# Shaping a helical minibinder against DarP

The binder covers a largely helical surface of DarP, the dual-action ribosomal maturation protein from an unclassified Ferrovum. On this surface, hydrophobic side chains lie among glutamines, glutamates and arginines, so a partner has to suit both shape and charge.

Target sequence: MSLDEPISKSQRKREMHDLQALGEALSQLSQDKIKHLALPETLEKALLDVKTFKAHGAIRRQLQYIGKLMREVDPEPLIAYLDQLKGVSREAVALQHLAEQWRQKIIEDIRQLDQFCEAHPEADRTQLRQLAMNAIKEHQAQKPPRSFRQLYRLILEQLTQHTIHIDHDDQN

Starting binder, 82 residues: SKELFMEAFSELMSEIYDFLDKIDDLTDGEAEDMIDEIKSSYEEVKELLQDDGVDNKLLQKKMTKAIVFFNLAKKDYEELRQ

Folding the sequences together gives this model.
């Protein structure tokens, strides 16, 4: 099967799986959100009905049915909506992981704080250093990890920092 | 689109309010700290959504921040209940 052809058998199969996956993603939205999408009545009902099913076989069949119904709607606005939600979710997970990595690096080697503060000039180096030192002491003494959690919180604040006072033309 | 993003934010706000009702059994100091963390983040999104000319990248960044701090508050609450 050549990739030069307009639509290959493999590409058509992937497109069908994409619509089924899209329908499954929509079925996981809340009831109110599904109703807001203004979908055809048959599709909306099918999405809401699958939430009430308990048997795996019934759920699987309903999701296949939903996938077939998805062929009758324009998928692009729905894909854009879910991609926007997924993009925010992926970014949130990535920031949480990065904050955990920075906290661990700084605790293992306090000199890593210099690199963090070079990347984040608005960070309070003195406060972060004190929290890191306290986190080490808490761990050694088997105390509740209060500074350990606070260090993560402040790192996360810096990773999510957006300079709102930087001029935004659309806000003037 | 911005309308679909506003619906996602409305859903997030509904989840946040449900969580705030759930943590009502914490001491006032503990609940206040969690409320302050969450409120700062979502108020930024709320203000941006009322600006018709808002940049979608900025809106996504602030929405991400709101989700991140909401997740942190949920984690802190579960640890306090242990």
């Amino acid at each position: 099967m050549s990739l030069d052809e307009p639509i290959s058998k493999s590409q058509r199969k992937r497109e069908m799986h994409d619509l089924q996956a899209l329908g499954e993603a929509l079925s996981q939205l809340s009831q109110d959100k599904i109703k807001h999408l203004a979908l055809p009545e048959t599709l909306e009902k099918a999405l809401l009905d699958v939430k009430t099913f308990k048997a795996h076989g019934a759920i699987r069949r309903q999701l296949q049915y939903i996938g077939k119904l998805m062929r009758e709607v324009d998928p692009e606005p729905l894909i854009a909506y879910l991609d926007q939600l997924k993009g925010v979710s992926r970014e949130a997970v990535a920031l949480q992981h990065l904050a955990e990595q920075w906290r661990q690096k700084i605790i293992e080697d306090i000199r890593q704080l210099d690199q963090f503060c070079e990347a984040h000039p608005e960070a309070d180096r003195t406060q972060l250093r004190q929290l890191a030192m306290n986190a080490i002491k808490e761990h050694q003494a088997q105390k509740p990890p209060r500074s350990f959690r606070q260090l993560y919180r402040l790192i996360l604040e810096q990773l999510t920092q957006h300079t709102i006072h930087i001029d935004h033309d659309d806000q003037n | 689109s911005k309308e679909l993003f506003m619906e996602a934010f409305s859903e997030l706000m509904s989840e946040i309010y449900d969580f705030l009702d759930k943590i009502d059994d914490l001491t006032d100091g503990e609940a206040e700290d969690m409320i302050d963390e969450i409120k700062s983040s979502y108020e930024e999104v709320k203000e941006l959504l009322q600006d018709d000319g808002v940049d979608n990248k900025l809106l996504q960044k602030k929405m991400t921040k709101a989700i991140v701090f909401f997740n942190l508050a949920k984690k802190d609450y579960e640890e306090l209940r242990q």

At the start, binder helix 3 supplies most of the interface, running from target V88 and A92 across L156 toward R153 and R149. Helix 1 reaches target S30, K33, H36, Y81 and Q84, while helix 2 touches R153. All structures and mutation effects described here come from computation, not from experiment.

Each step mutates the template, meaning the best design so far, and is judged against it. Mutations are always in the binder.

## 1. L4F+D76E

Carrying L4F+D76E, the modelled complex appears more stable than the starting design. On helix 1, L4 touches only target Y81, whereas the larger F4 also reaches Q84, L85 and V88. On helix 3, D76 forms a salt bridge with target R153, but E76 finds no lasting partner. Binder Q60 gains a hydrogen bond to target E91, while binder F5 and M63 lose their contacts.

The ring's broader packing is a plausible source of the gain, although the mutations are not tested separately. Both enter the template.

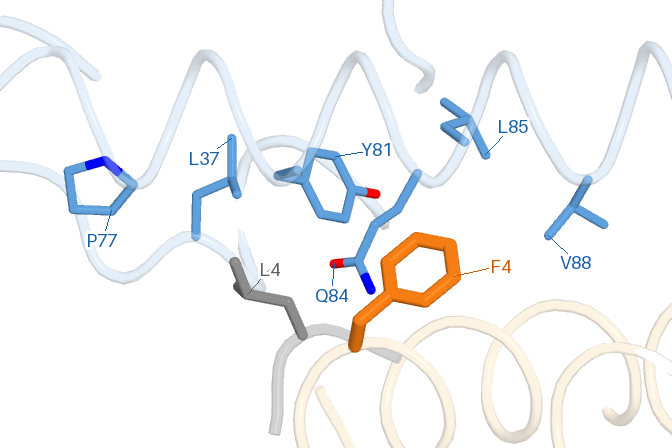
L4F beside target Y81, Q84, L85 and V88, with the old side chain gray, the new one orange and target residues blue. Dashes in these pictures mark polar contacts in a single prediction; the text follows the consensus of the predictions, so the two can differ.

## 2. K61T+F69H

With K61T+F69H, the binder is predicted to grip the target far worse. In the template's helix 3, K61 pairs with target E91, and F69 rests against target L156 and E157. The mutant cannot be placed reliably, so its contacts are unknown. Threonine removes a charge and histidine makes the ring smaller and more polar; either could be responsible. The template stays.

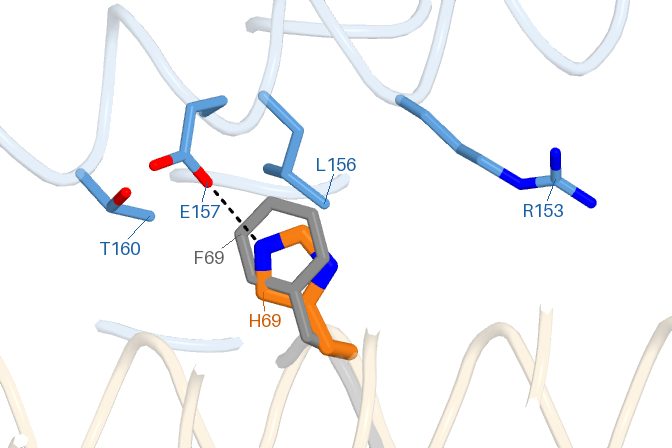
F69H with target R153, L156, E157 and T160.

## 3. F4E+T64V

With F4E+T64V, computed binding comes out far weaker than for the template. Beforehand, F4 lies against the target patch from Y81 to V88, and T64 on helix 3 touches target A92 and hydrogen-bonds to E91. Afterward, no dependable arrangement emerges. A carboxylate probably suits that largely hydrophobic patch poorly, but this step cannot separate its effect from the valine's. The pair is dropped.

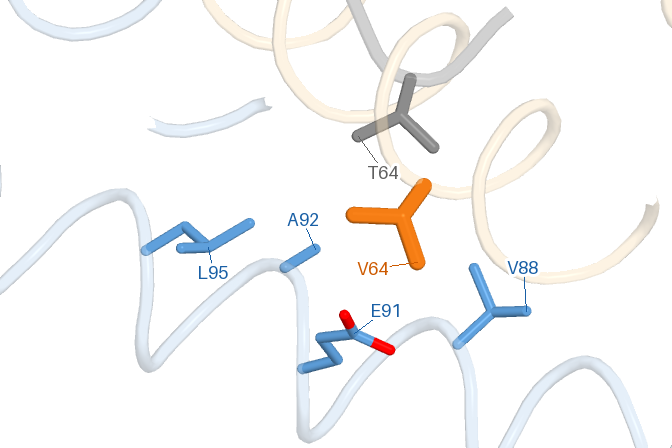
T64V with target V88, E91, A92 and L95.

## 4. E79P

As a result of E79P, predicted affinity is lost. E79, near the end of helix 3, only grazes target R149. P79 makes no persistent contact, and binder E76 forms a salt bridge with R149. Proline lacks the backbone NH needed for helical hydrogen bonding, so the cost may lie in a disturbed helix. The template keeps E79.

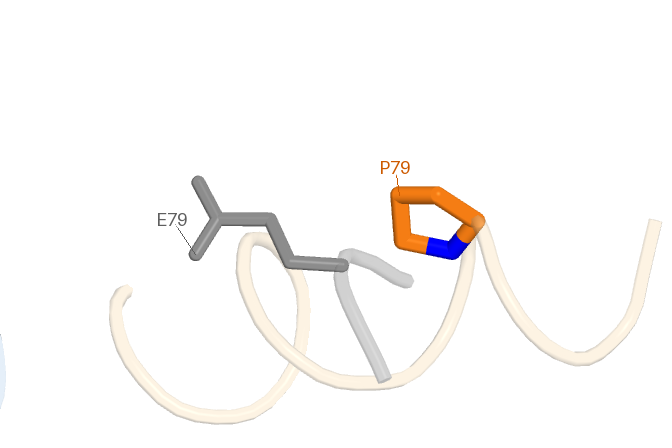
E79P, with the old binder laid onto the new pose and no target residue near enough to draw.

## 5. E79W

Carrying E79W, the modelled complex appears about as stable as the template. Tryptophan replaces the glancing contact with packing against target P145 and R149. Binder E76 gains a salt bridge to R149, while binder E37 loses its bridge to target R153. These changes may cancel, and the mutation is not kept.

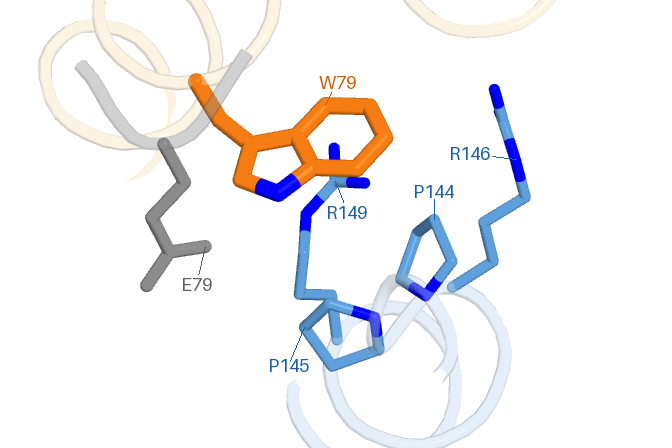
E79W with target P144, P145, R146 and R149.

## 6. L58H+V68D

With L58H+V68D, the binder is expected to hold the target far less well. In the template's helix 3, L58 touches target I164, and V68 sits among target A92, Q96 and L156. The mutant has no trustworthy placement. Burying aspartate in the middle of the interface would be costly, though the loss of leucine may also matter. Neither mutation is retained.

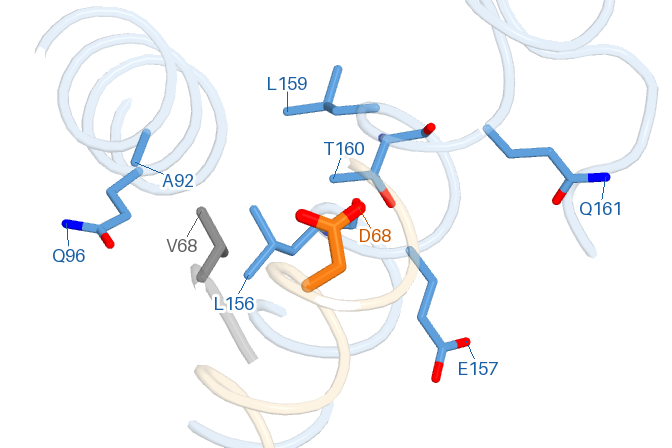
V68D laid onto the earlier design's pose, with target residues including A92, Q96 and L156.

## 7. F4L+F69N

With F4L+F69N, predicted binding comes out much weaker. The pair removes the ring lying against target Y81, Q84, L85 and V88 and the ring covering L156 and E157, and no reliable complex results. Since the starting design docks with leucine at position 4, suspicion falls more on the small, polar N69, without proof. The template is unchanged.

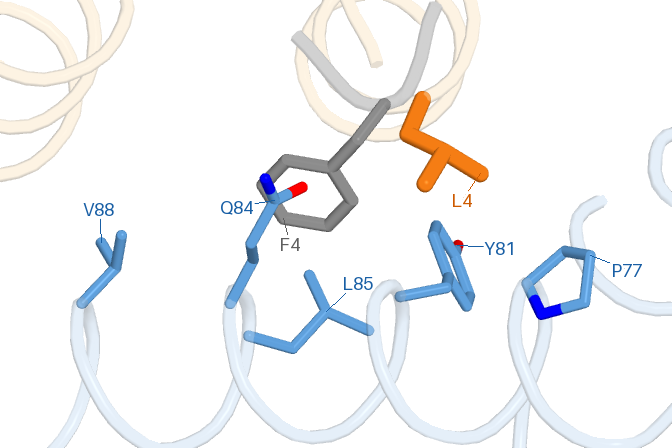
F4L with target P77, Y81, Q84, L85 and V88.

## 8. F69Y

F69Y results in a loss of computed affinity. Tyrosine keeps the contact with target L156, leans on R153, and hydrogen-bonds to E157 and the R153 backbone. Binder K65 also gains a salt bridge to E157.

These added contacts do not explain the loss. Perhaps the new bonds fail to repay the cost of stripping water from the hydroxyl. F69 stays.

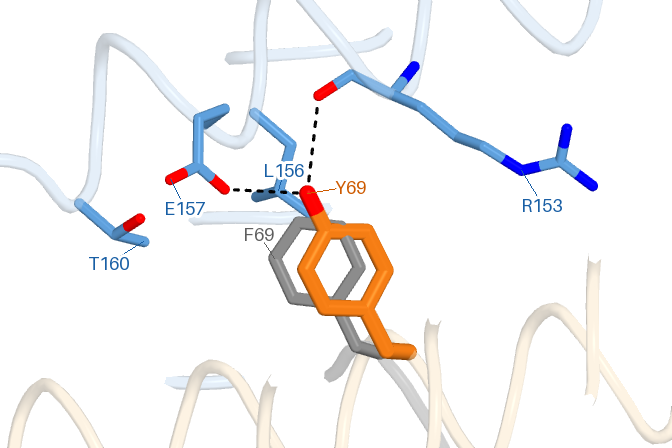
F69Y with target R153, L156, E157 and T160.

## 9. E37Q

Carrying E37Q, the complex is predicted to be more stable than the template. E37 on helix 2 forms a salt bridge with target R153 but also lies close to the negative E157. Neutral Q37 holds no steady contact, and the binder shifts. Its Y17 now hydrogen-bonds to target E157, its D21 pairs with R153, and its D24 meets R146. Meanwhile, binder F4 leaves target Y81, Q84 and L85.

Relief of charge repulsion is a likely reason: a salt bridge has to be judged along with its neighbors. E37Q joins the template.

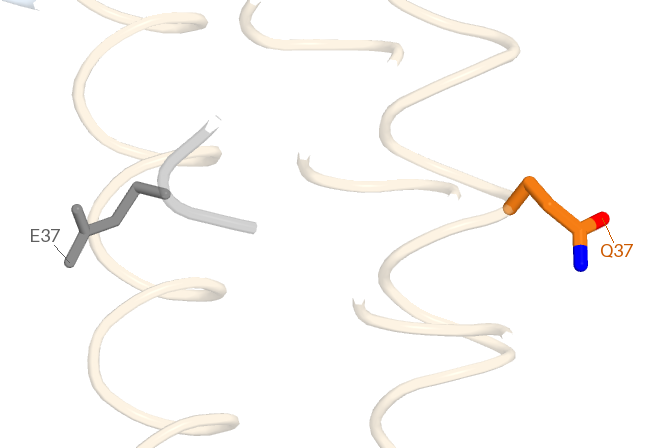
E37Q, with the old binder laid onto the new pose and no target residue close enough to show.

## 10. K61R+K65R

With K61R+K65R, the modelled binder grips the target worse. On helix 3, K61 and K65 form salt bridges with target E91 and E157, respectively, and neither survives. R61 merely brushes target T163 and H165, while R65 retains only the contact with T160. New contacts from binder Q60 and V68 evidently do not compensate. Charge is conserved, so arginine's length and shape may be the problem. The lysines stay.

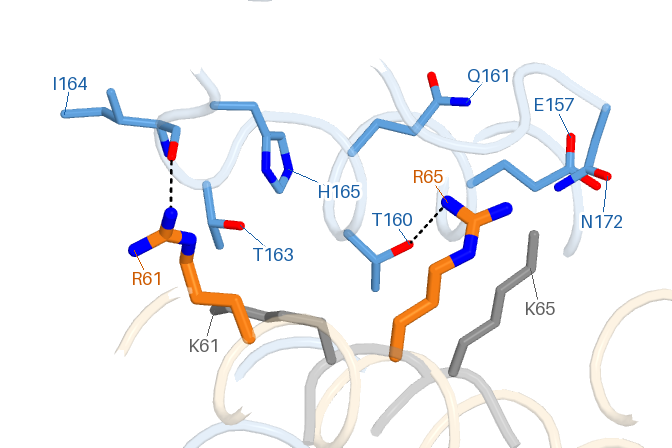
K61R+K65R with target residues including E157, T160, T163 and H165.

## 11. K65D

With K65D, computed binding comes out far weaker. Aspartate still touches target T160 but loses the salt bridge to E157. The binder shifts, restoring helix 1 contacts with target Y81, S30 and K33 while giving up those made by its own Y17, D21 and D24. Replacing attraction to E157 with a like charge probably drives the loss. The mutation is discarded.

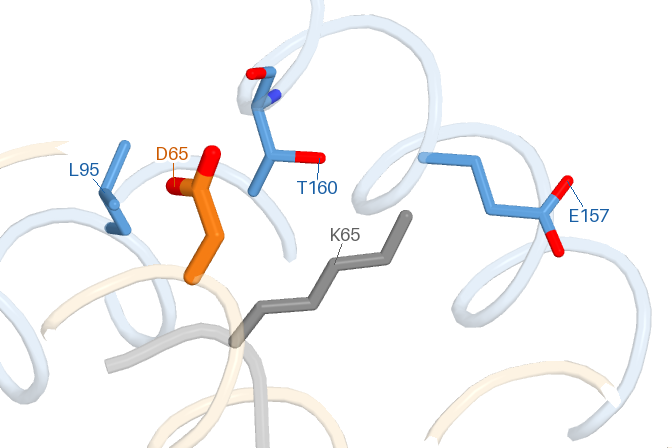
K65D with target L95, E157 and T160.

## 12. T64V+V68A

As a result of T64V+V68A, predicted affinity is gained. V64 keeps threonine's contacts with target E91 and A92 and adds V88. A68 gives up A92 but stays against target Q96 and L156. Binder E76 leaves target R149 and replaces binder D21 as the partner of R153.

Valine may suit the nonpolar patch better, and alanine may let the helix settle, but neither is tested alone. The result also suggests that F4E was the main liability in step 3, albeit on another template. Both mutations are carried forward.

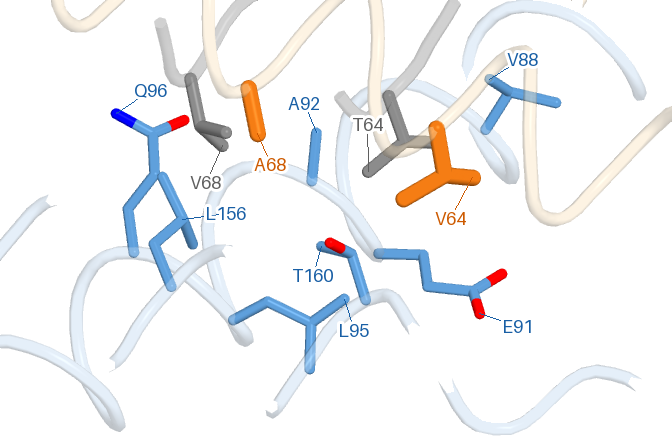
T64V+V68A with target residues including V88, E91, A92, Q96 and L156.

## 13. S1H+F69I

Carrying S1H+F69I, the modelled complex appears far less stable than the template. S1, in the N-terminal loop, has no regular target partner, whereas F69 covers target L156 and E157. The mutant cannot be positioned with any certainty. Exchanging a flat ring for branched isoleucine is the likelier cause, though S1H is not excluded. The template stands.

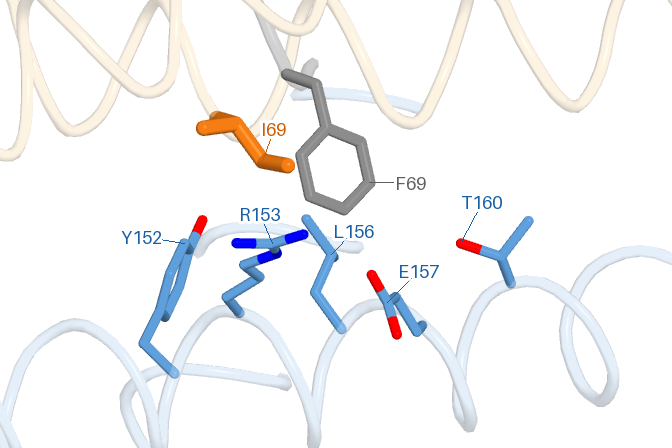
F69I with target Y152, R153, L156, E157 and T160.

## 14. K65Q

With K65Q, the predicted grip on the target is far worse. Glutamine lies against target L156 and T160 and hydrogen-bonds to T160, but the salt bridge to E157 is gone. The binder shifts: its K61 moves from target H162 to I164 and D167, and its I67 and L72 lose V88 and R153. A neutral hydrogen bond seems a poor substitute for the lysine's ion pair, so K65 remains.

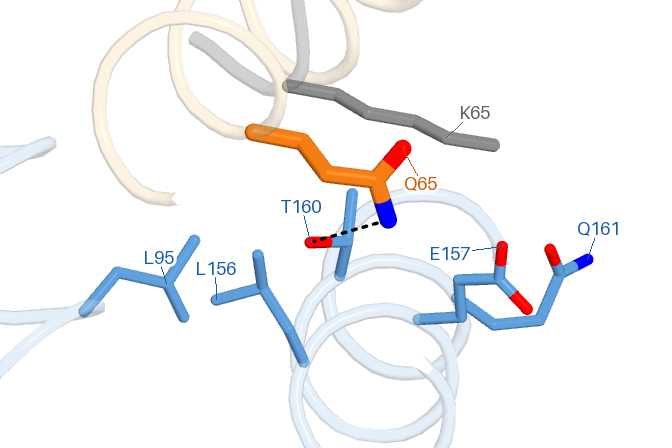
K65Q with target L95, L156, E157, T160 and Q161.

## 15. A8I+K65L

With A8I+K65L, binding is computed to be much weaker. On helix 1, I8 reaches target L85, where A8 has no stable contact. L65 rests against target L156 and E157 but cannot form lysine's salt bridge. The binder moves, its K61 leaving target H162 and its I67 leaving V88. Loss of the bridge fits the other position 65 variants, although the bulkier I8 may contribute. Neither is kept.

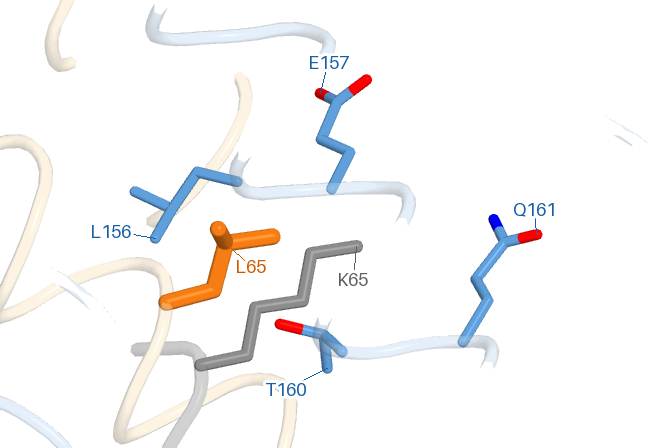
K65L with target L156, E157, T160 and Q161.

## 16. S14D

As a result of S14D, expected affinity is neither clearly gained nor lost. S14 on helix 1 makes no lasting contact. Aspartate hydrogen-bonds to target S30 but approaches the negative D32, so repulsion may offset the new bond. The template keeps serine.

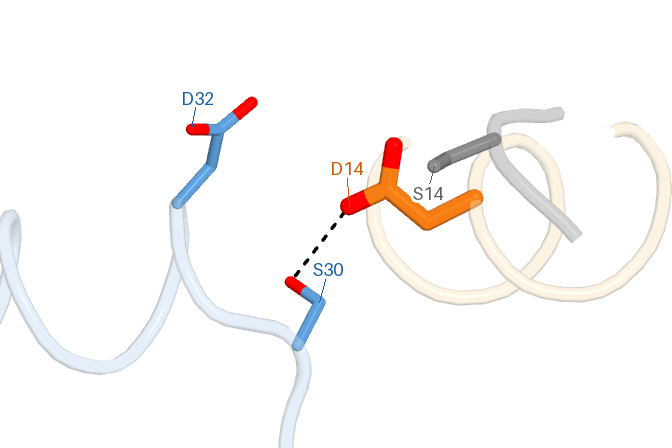
S14D with target S30 and D32.

## 17. I67V

Carrying I67V, the predicted complex appears about as stable as the template. This helix 3 residue touches target V88 and A92 before and after, though binder Q60 and L72 lose contact with target V88 and R153, respectively. The shorter hydrophobic side chain apparently does much the same job. I67 is retained.

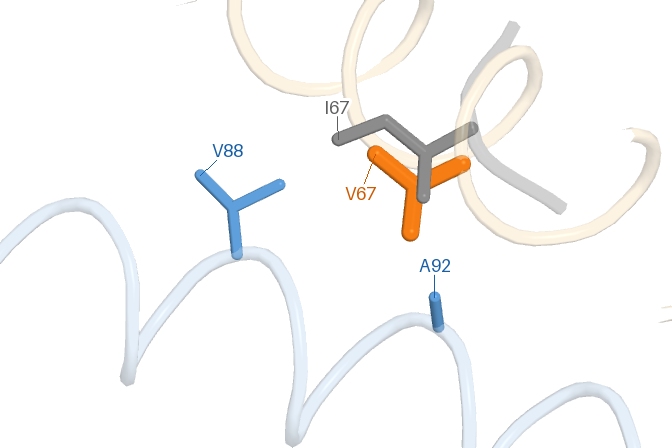
I67V with target V88 and A92.

## The resulting design

The best design is the template from step 12, carrying L4F+E37Q+T64V+V68A+D76E. It is predicted to bind far better than the start, through a confidently modelled interface.

Final sequence: SKEFFMEAFSELMSEIYDFLDKIDDLTDGEAEDMIDQIKSSYEEVKELLQDDGVDNKLLQKKMVKAIAFFNLAKKEYEELRQ

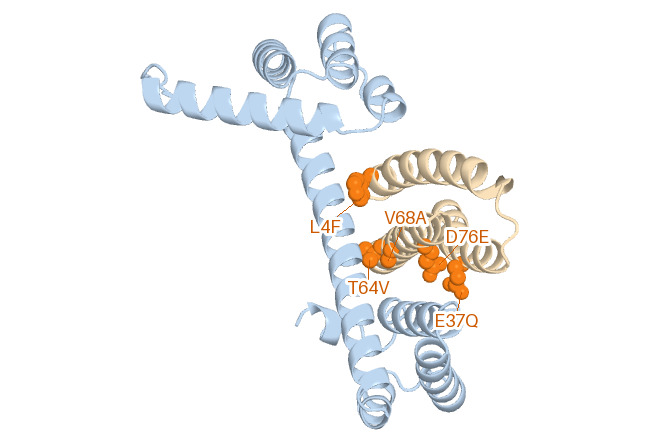
The whole final complex, with the target pale blue, the binder pale orange and side chains that differ from the start as orange spheres.

## What DarP wants from a binder

The predictions favor an interface carried by binder helix 3. Its M63, V64 and I67 present hydrophobic side chains around target V88 and A92, with valine also tolerated at 67. A small nonpolar residue at binder position 68 fits against target Q96 and L156, and binder L72 covers target Y152 and R153. Phenylalanine is preferred at 69, against target L156 and E157: every variant replacing it fares worse, although only tyrosine is tested alone.

Among polar contacts, the best supported is the salt bridge from binder K65 to target E157. Binder N71 hydrogen-bonds to target Q96, binder E76 pairs with R153, and binder Q60 and K61 touch V88 and H162, but their individual worth is untested. F4, though retained, is not among the final contacts.

The predictions argue against removing or reversing the charge at binder position 65, placing an acid near target E157, and putting proline at binder position 79. More tentatively, they disfavor acids at the nonpolar positions 4 and 68. They favor close nonpolar packing and compatible neighboring charges over simply adding hydrogen bonds.